Nanobody mutants against a RelE/StbE family toxin

The target was an addiction module toxin of the RelE/StbE family. The site was mostly helical, with a short stretch of strand alongside, and mixed hydrophobic side chains with amides and positive charges. All structures and changes in binding described here came from computation, not experiment.

Target sequence: MSYYNVEMTEKAKKQLLKMDSRTQIFILNYLKNTIEKLENPRSQGKLLRGKYKGSWRYRVGNYRLLATINDKKVLIYVFEIGHRREVYR

Starting nanobody sequence: EVQLVESGGGLVQPGGSLTLSCAASGSISDLYLAAWYRQAPGKKRELVAGILSDGGTAYMDSVKGRFTISRDNAKNSVYLQMNSLRAEDTAVYYCAAPSLRNLLPFYWGQGTLVTVSS

Co-folded model of the target and the binder:
């Protein structure tokens, strides 16, 4: 039983669907079998500053997943997926 | 909505082979991803293999070269061919499928037990 539900924005879904097959499969598995099973959603990843102040970043391989964590709704909301080399640090 | 039913599990000796089948109600041509997961007693459920609607696949490292995932859209079925089985492959195997529109949550089957034992 997961502690936080994970959802994706339509933008994030479109970004995922453009990736190669292995990446799509492993990102979905990471969200389902790692992130949704965290007792503390902040036990992995990193708090963001600057443009995305207050958002959270998770990593799977060479990809970064940007999310908001809403403790009141018990929800992790992934709004952007990007390759590590594509500008976002 | 999709319902998934696994079959083909059983008891097999190390080095043996099994083929798992997953029958989907509804068209699996509408499924974005079909995957096999497994869960051994006391362990976390882990991805074994996945196949996308375009035929692209991924495998966990410990099963590469031994397991093959495939799909047959005409039969609404997904298969896992398991060769060179080892004791550590013992687990309940689950078929799972997120749809394109509902990437989360996954639809899950009931599971089929694979026991690899001398």
């Amino acid at each position: 039983m997961s502690y936080y539900n994970v959802e994706m924005t339509e933008k994030a879904k479109k970004q995922l669907l453009k990736m190669d097959s292995r990446t799509q499969i492993f990102i979905l598995n990471y969200l389902k079998n790692t992130i949704e099973k965290l007792e503390n959603p902040r036990s992995q990843g990193k708090l963001l500053r600057g443009k995305y102040k207050g958002s959270w970043r998770y990593r799977v391989g060479n990809y970064r997943l940007l999310a908001t964590i809403n403790d009141k709704k018990v929800l992790i909301y992934v709004f952007e997926i990007g390759h590590r080399r594509e500008v976002y640090r | 909505e999709v319902q998934l039913v696994e079959s083909g599990g059983g008891l097999v000796q190390p080095g043996g082979s099994l083929t798992l089948s997953c029958a989907a109600s509804g068209s699996i041509s509408d499924l974005y991803l079909a995957a096999w997961y497994r869960q051994a007693p006391g362990k976390k459920r882990e991805l074994v293999a996945g196949i996308l609607s375009d035929g692209g696949t991924a495998y966990m490292d410990s099963v590469k070269g031994r397991f093959t995932i495939s799909r047959d859209n005409a039969k609404n079925s997904v298969y896992l061919q398991m060769n060179s089985l080892r004791a550590e492959d013992t687990a309940v195997y689950y078929c799972a499928a997120p749809s394109l529109r509902n990437l989360l949550p996954f639809y899950w089957g009931q599971g089929t037990l694979v026991t690899v034992s001398s």

At the start, the nanobody's CDR1 lay against target L17, Q24, I25 and L28, CDR2 against target S21, R22 and Q24 to F26, and CDR3 against target V6, L17 and K32. Framework residues Y37, R45 and L47 together covered target F26, N29 and N33. Every replacement was made in the nanobody, and each mutant was compared with its parent, the best design up to that point.

F106->L changed a CDR3 residue whose ring rested on target K32. The mutant ranked worse and was dropped. Leucine still touched that lysine, and nanobody Y37 gained a hydrogen bond to target N33. A flat ring probably covered the lysine's long hydrocarbon stem better than a branched side chain did.

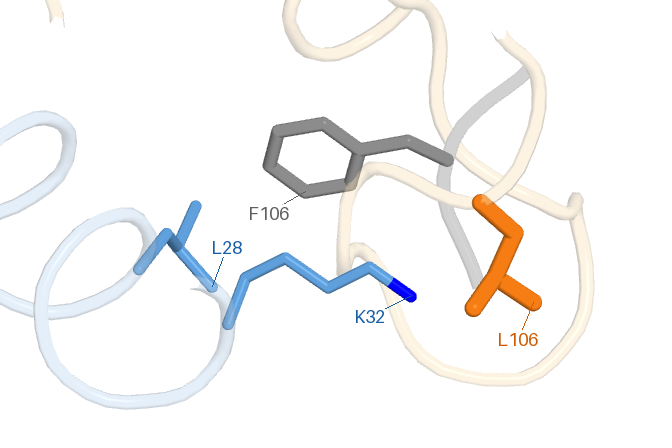
F106->L beside target L28 and K32, with the old side chain gray, the new one orange and target residues blue. Here and below, any dashes link polar atoms that lie close in one sampled model; the discussion ignores those that don't recur across predictions.

Y32->G in CDR1 was paired with L100->W in CDR3. The tyrosine had lain against target L17 and L28 and hydrogen bonded to target Q24, while the leucine also touched target L17. This mutant scored far below the parent and was discarded. It could not be placed on the target with confidence. Losing the tyrosine ring may have left a hole, or tryptophan may have crowded the same patch.

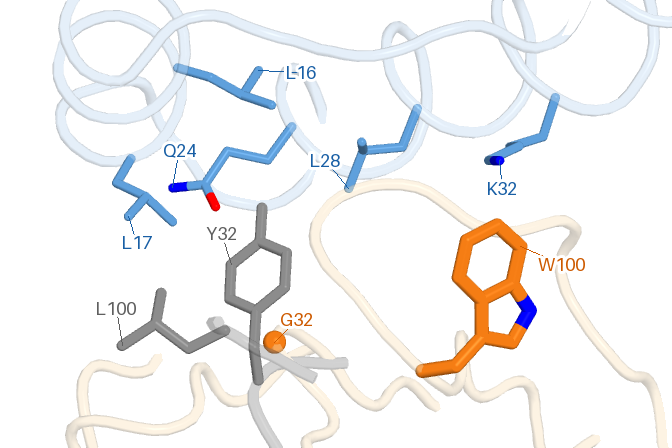
Y32->G and L100->W with target L16, L17, Q24, L28 and K32.

G50->V added a branched side chain in CDR2, where glycine had only grazed target I25. It ranked far worse, and the parent stayed. No reliable binding arrangement emerged. Glycine may have left room that the target isoleucine or neighbouring nanobody side chains needed.

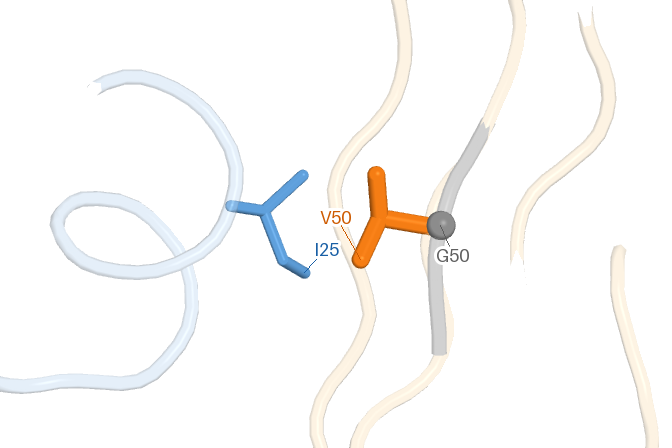
G50->V laid onto the parent's pose, next to target I25.

G50->F put an aromatic ring at the same position, close to target I25. The modelled interaction became far weaker, and glycine was retained. The placement of the nanobody was again uncertain. Two differently shaped hydrophobic residues had now failed here, which suggested a shortage of space.

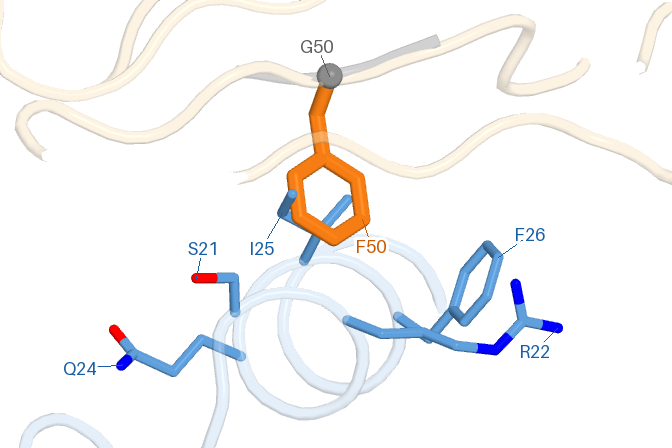
G50->F laid onto the parent's pose, with target S21, R22, Q24, I25 and F26.

R101->E reversed the charge of a CDR3 residue in marginal contact with target K13. The mutant ranked better and became the parent. The glutamate residue made a backbone hydrogen bond with that lysine, and nanobody L104 gained contact with target E7 and a backbone hydrogen bond with target K32. Removing a positive charge near a lysine plausibly let the loop settle closer.

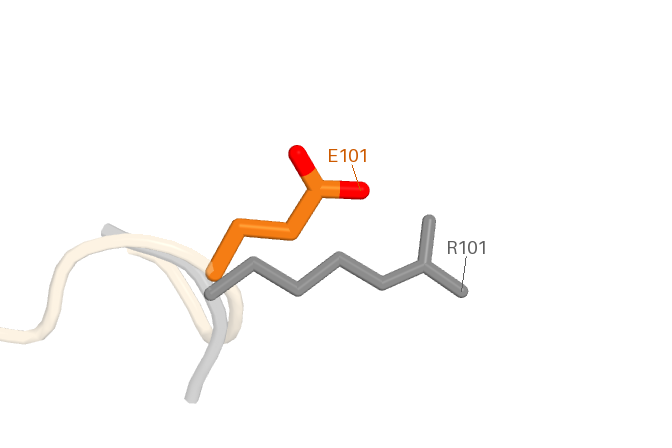
R101->E, with no target residue near enough to be drawn.

A58->G in CDR2 came with P105->R in CDR3. The alanine had sat against target R22, I25 and F26, and the proline had brushed target K32. The pair scored above the parent, and both were carried forward. Glycine only skimmed the alanine's former partners, and arginine had no lasting target contact. Elsewhere, nanobody D61 formed a salt bridge with target R22 and nanobody L47 reached target I25, while nanobody E101 lost its bond to target K13 and L104 its contact with target E7. The benefit was probably indirect, perhaps from altered backbone flexibility, and this mutant alone could not assign it to either replacement.

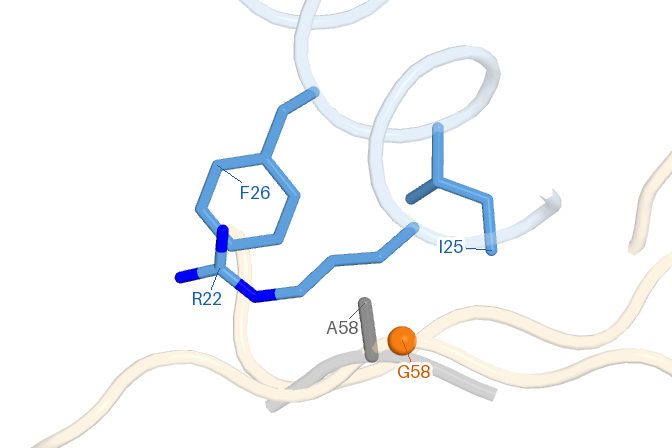
A58->G with target R22, I25 and F26.

Y32->W and E101->T were made together. The tyrosine had contacted target L17, Q24 and L28, and the glutamate by now only grazed target K13. The mutant ranked lower and was set aside. Tryptophan touched all three of the tyrosine's partners but lacked the hydrogen bond to target Q24, and threonine stayed at the fringe of target K13. Nanobody P98 and F106 gained contact with target L28. The larger ring, the missing bond or the loss of negative charge near the lysine could each have been responsible.

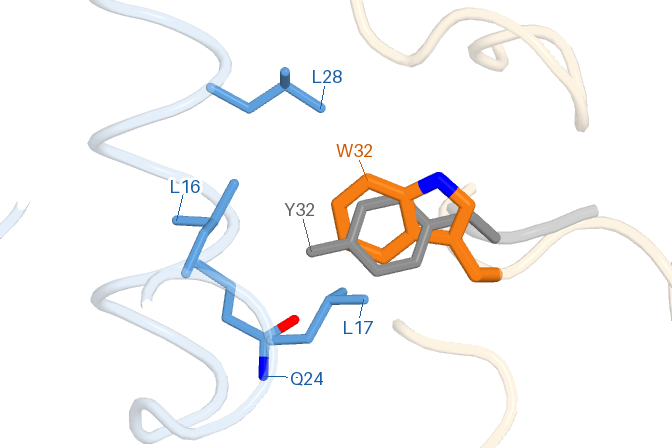
Y32->W among target L16, L17, Q24 and L28.

A34->L enlarged a CDR1 residue that had no regular contact with the target. The ranking hardly moved, so the parent was kept. Leucine did not engage the target either, which probably explained the indifference. The hydrogen bond from nanobody R45 to target N33 disappeared at no evident cost.

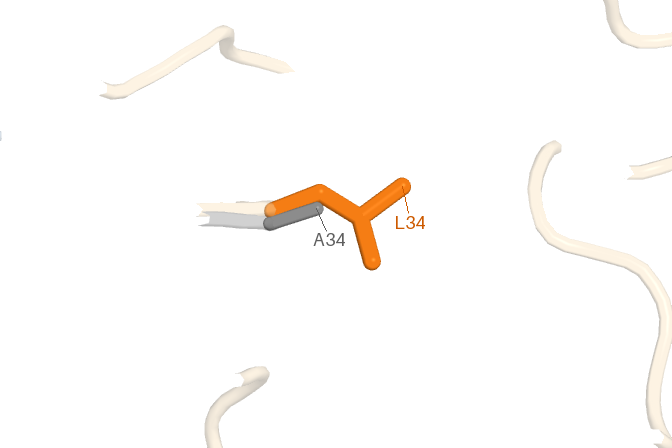
A34->L, with no target residue within drawing range.

D54->N removed a negative charge from CDR2, at a residue lightly touching target S21. The mutant scored about level with the parent and was not adopted. Asparagine kept the same light touch, nanobody L104 regained target E7, and nanobody R45 lost its bond to target N33. Charge seemed to matter little at this edge of the site.

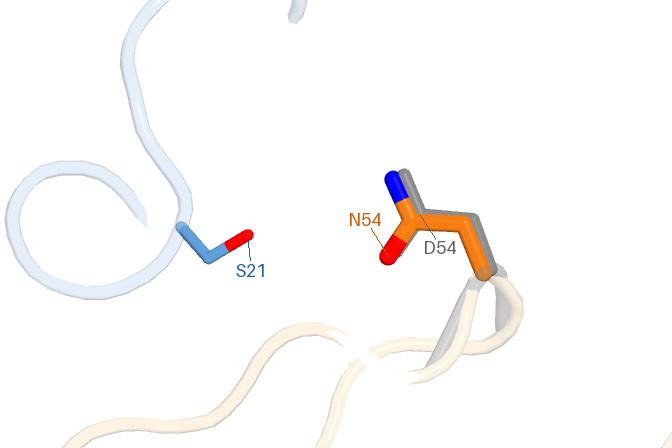
D54->N beside target S21.

Y32->F was combined with G50->A. The tyrosine had hydrogen bonded to target Q24 and rested on target L17 and L28, and the glycine had scarcely reached target I25. This combination ranked far lower and was dropped. Phenylalanine kept both leucine contacts without the hydrogen bond. Alanine now pressed on target I25, but nanobody L33 lost that residue, and nanobody L47 lost both it and target F26. Given the earlier results at position 50, even a methyl group may have wedged the surfaces apart, although the missing hydroxyl could also have contributed.

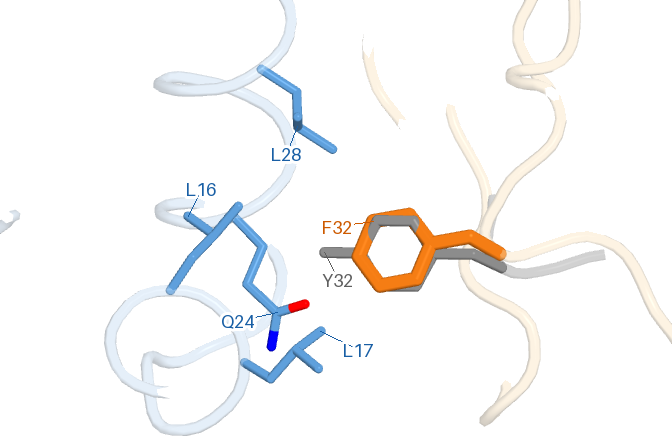
Y32->F with target L16, L17, Q24 and L28.

Y32->D and L100->P replaced the ring that met target L17, Q24 and L28 and a leucine that, in this parent, made a backbone hydrogen bond with target K13. The modelled interaction got much weaker, and neither was kept. Aspartate found no stable partner, proline barely reached the lysine, and nanobody R45 lost its bond to target N33. A short, charged side chain was probably a poor match for a leucine patch. Proline, which restricts the backbone and has no amide hydrogen, may also have distorted CDR3.

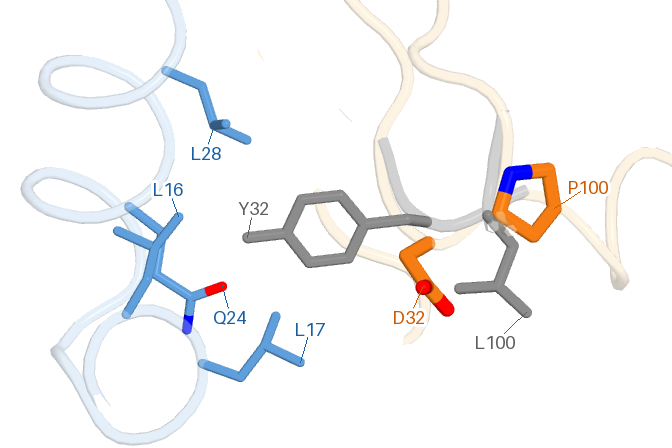
Y32->D and L100->P with target L16, L17, Q24 and L28.

Y59->Q in CDR2 accompanied L103->Q in CDR3. The tyrosine had made glancing contact with target R22 and F26, whereas the leucine had nestled against target M8 and K13. The mutant fell far below the parent and was discarded. Nanobody Q59 still brushed target F26, but Q103 had no persistent target contact. A restored backbone hydrogen bond between nanobody E101 and target K13 did not compensate. The likelier cause was a polar amide in the leucine's hydrophobic seat, though the two replacements were not separated here.

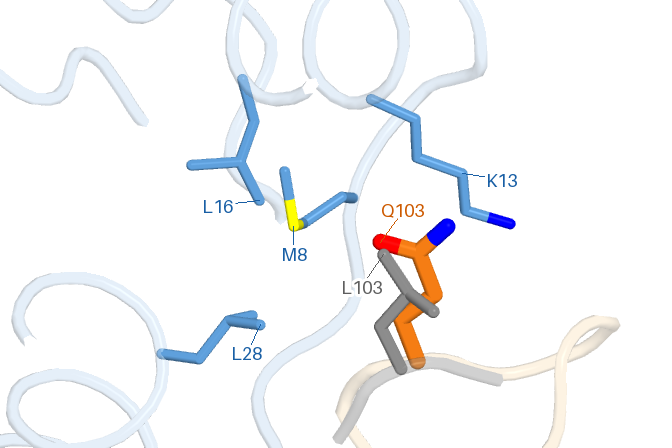
L103->Q with target M8, K13, L16 and L28.

F106->Q exchanged the ring lying on target K32 for a polar side chain. It ranked worse, and phenylalanine stayed. Glutamine still lay on the lysine, and nanobody L33 gained target L28, while nanobody R45 lost its bond to target N33 and its proximity to target K37. Both leucine and glutamine had preserved the lysine contact yet scored lower, which pointed to the ring itself, perhaps for its broad face or its attraction to a positive charge.

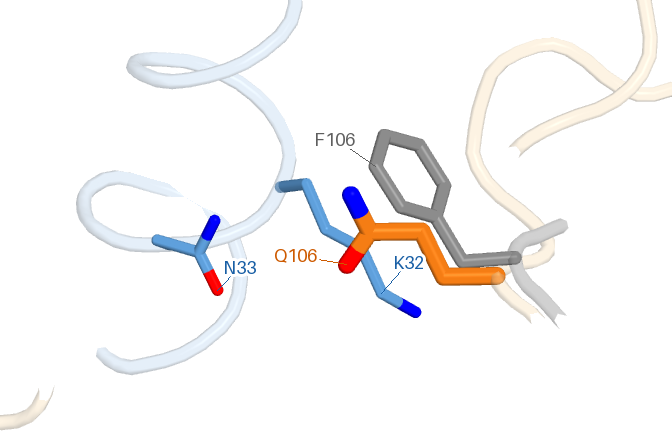
F106->Q beside target K32 and N33.

G58->A restored the starting residue where glycine had been skimming target R22, I25 and F26. The modelled interaction was essentially unchanged, and the parent kept glycine. Alanine again sat against all three, and nanobody L104 regained target E7. Nanobody K64 came near the like charge of target R22, while nanobody L47 lost target I25 and R45 its bond to target N33. Because this reversal cost little, the earlier gain from the pair probably came mainly from P105->R.

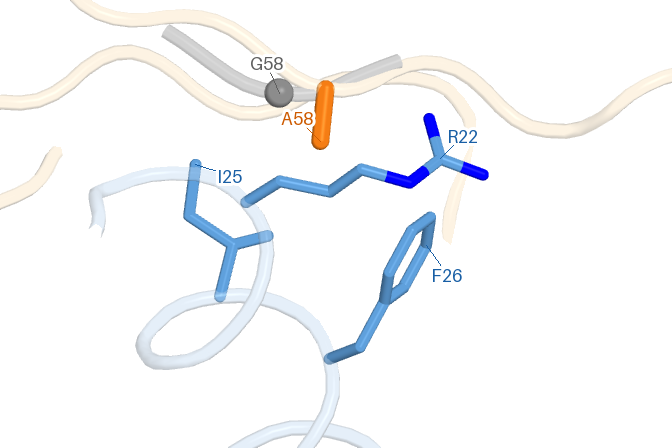
G58->A with target R22, I25 and F26.

Y32->F was next paired with L100->Y. The original tyrosine had met target L17, Q24 and L28, and the leucine had a backbone hydrogen bond with target K13. The mutant ranked about the same and was not carried forward. Nanobody F32 kept the leucine contacts but not the bond to target Q24, and nanobody Y100 preserved the backbone bond. The ring at position 32 therefore seemed more important than its hydroxyl. Unless the new tyrosine was masking a loss, G50->A was the likelier reason the earlier phenylalanine mutant had fared so badly.

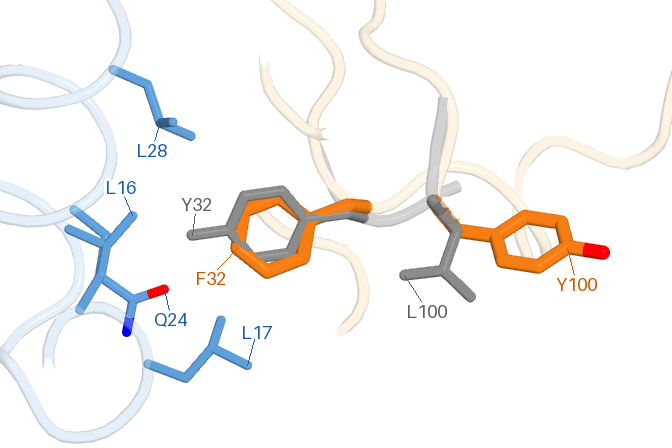
Y32->F and L100->Y with target L16, L17, Q24 and L28.

P98->A replaced a proline near the beginning of CDR3 that had no consistent target contact. The modelled interaction got stronger, and this mutant became the parent. Alanine also stayed clear of the target, but contacts shifted elsewhere. Nanobody Y37, L100 and L104 gained packing against target N33, L17 and E7, respectively, while nanobody Y32 lost target L28, and nanobody L33 and L47 lost target I25. This exchange did not clearly explain the gain. A less constrained backbone may have let CDR3 fit better.

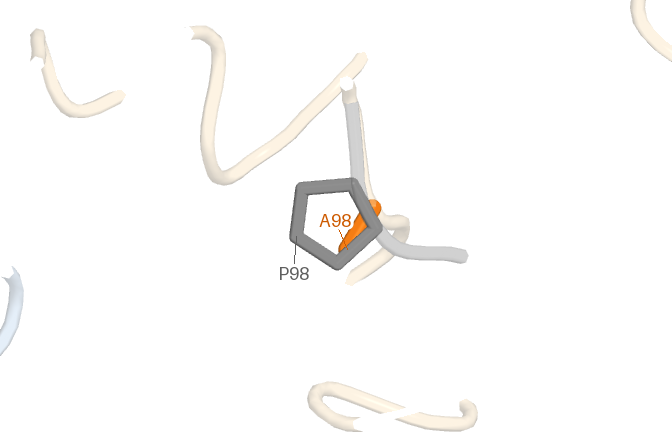
P98->A, with no target residue close enough to be shown.

Y59->Q was made alone, at the tyrosine that lightly touched target R22 and F26. It scored on a par with the parent, which was retained. Glutamine made the same faint contacts, so the ring appeared dispensable. Although the parent had since changed, this supported L103->Q as the main cause of the large drop when the two were combined.

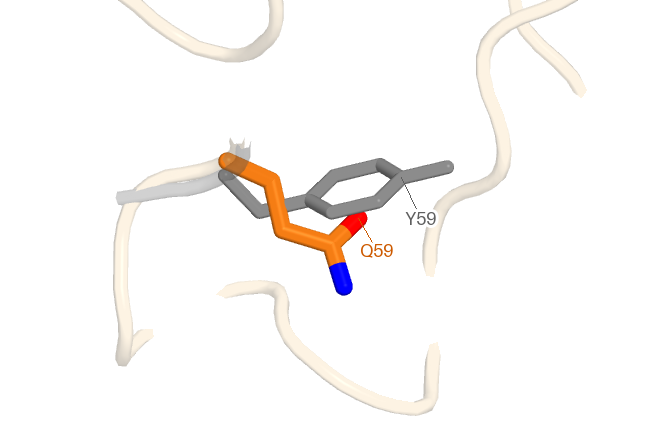
Y59->Q, with no target residue near enough to be drawn.

The best design overall carried A58->G, P98->A, R101->E and P105->R. It ranked far better than the starting nanobody, and its interface was predicted with confidence.

Final nanobody sequence: EVQLVESGGGLVQPGGSLTLSCAASGSISDLYLAAWYRQAPGKKRELVAGILSDGGTGYMDSVKGRFTISRDNAKNSVYLQMNSLRAEDTAVYYCAAASLENLLRFYWGQGTLVTVSS

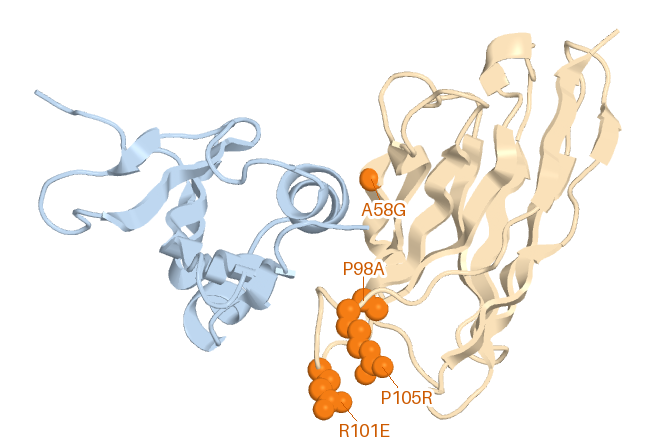
The whole final complex, with the target pale blue, the nanobody pale orange and side chains that differ from the start as orange spheres.

Taken together, the predictions favored a binder that laid hydrophobic CDR3 side chains across the target's strand and helices. Nanobody L103 sat on target M8, K13 and L28, nanobody L104 on target V6 to M8 and L31, and nanobody L100 on target L17, with backbone hydrogen bonds tying the loop to target K13 and K32. Nanobody L52 covered target S21, Q24 and I25, and framework Y37, R45, L47 and M60 covered target F26, N29 and N33. Those five positions and L104 were never varied, so their preferences remained untested.

Among the nanobody positions that were varied, the predictions favored leucine over a polar residue at 103, phenylalanine at 106, tyrosine or probably phenylalanine at 32, and glycine at 50. They also preferred glutamate to arginine at 101, near target K13, and alanine to proline at 98, with a likely similar benefit from replacing proline at 105. Positions 34, 54, 58 and 59 tolerated the single replacements tried. The changes to avoid were adding a side chain at 50, removing the ring at 106 and, on the evidence of paired replacements, making 103 polar or stripping the ring from 32 while putting tryptophan or proline at 100.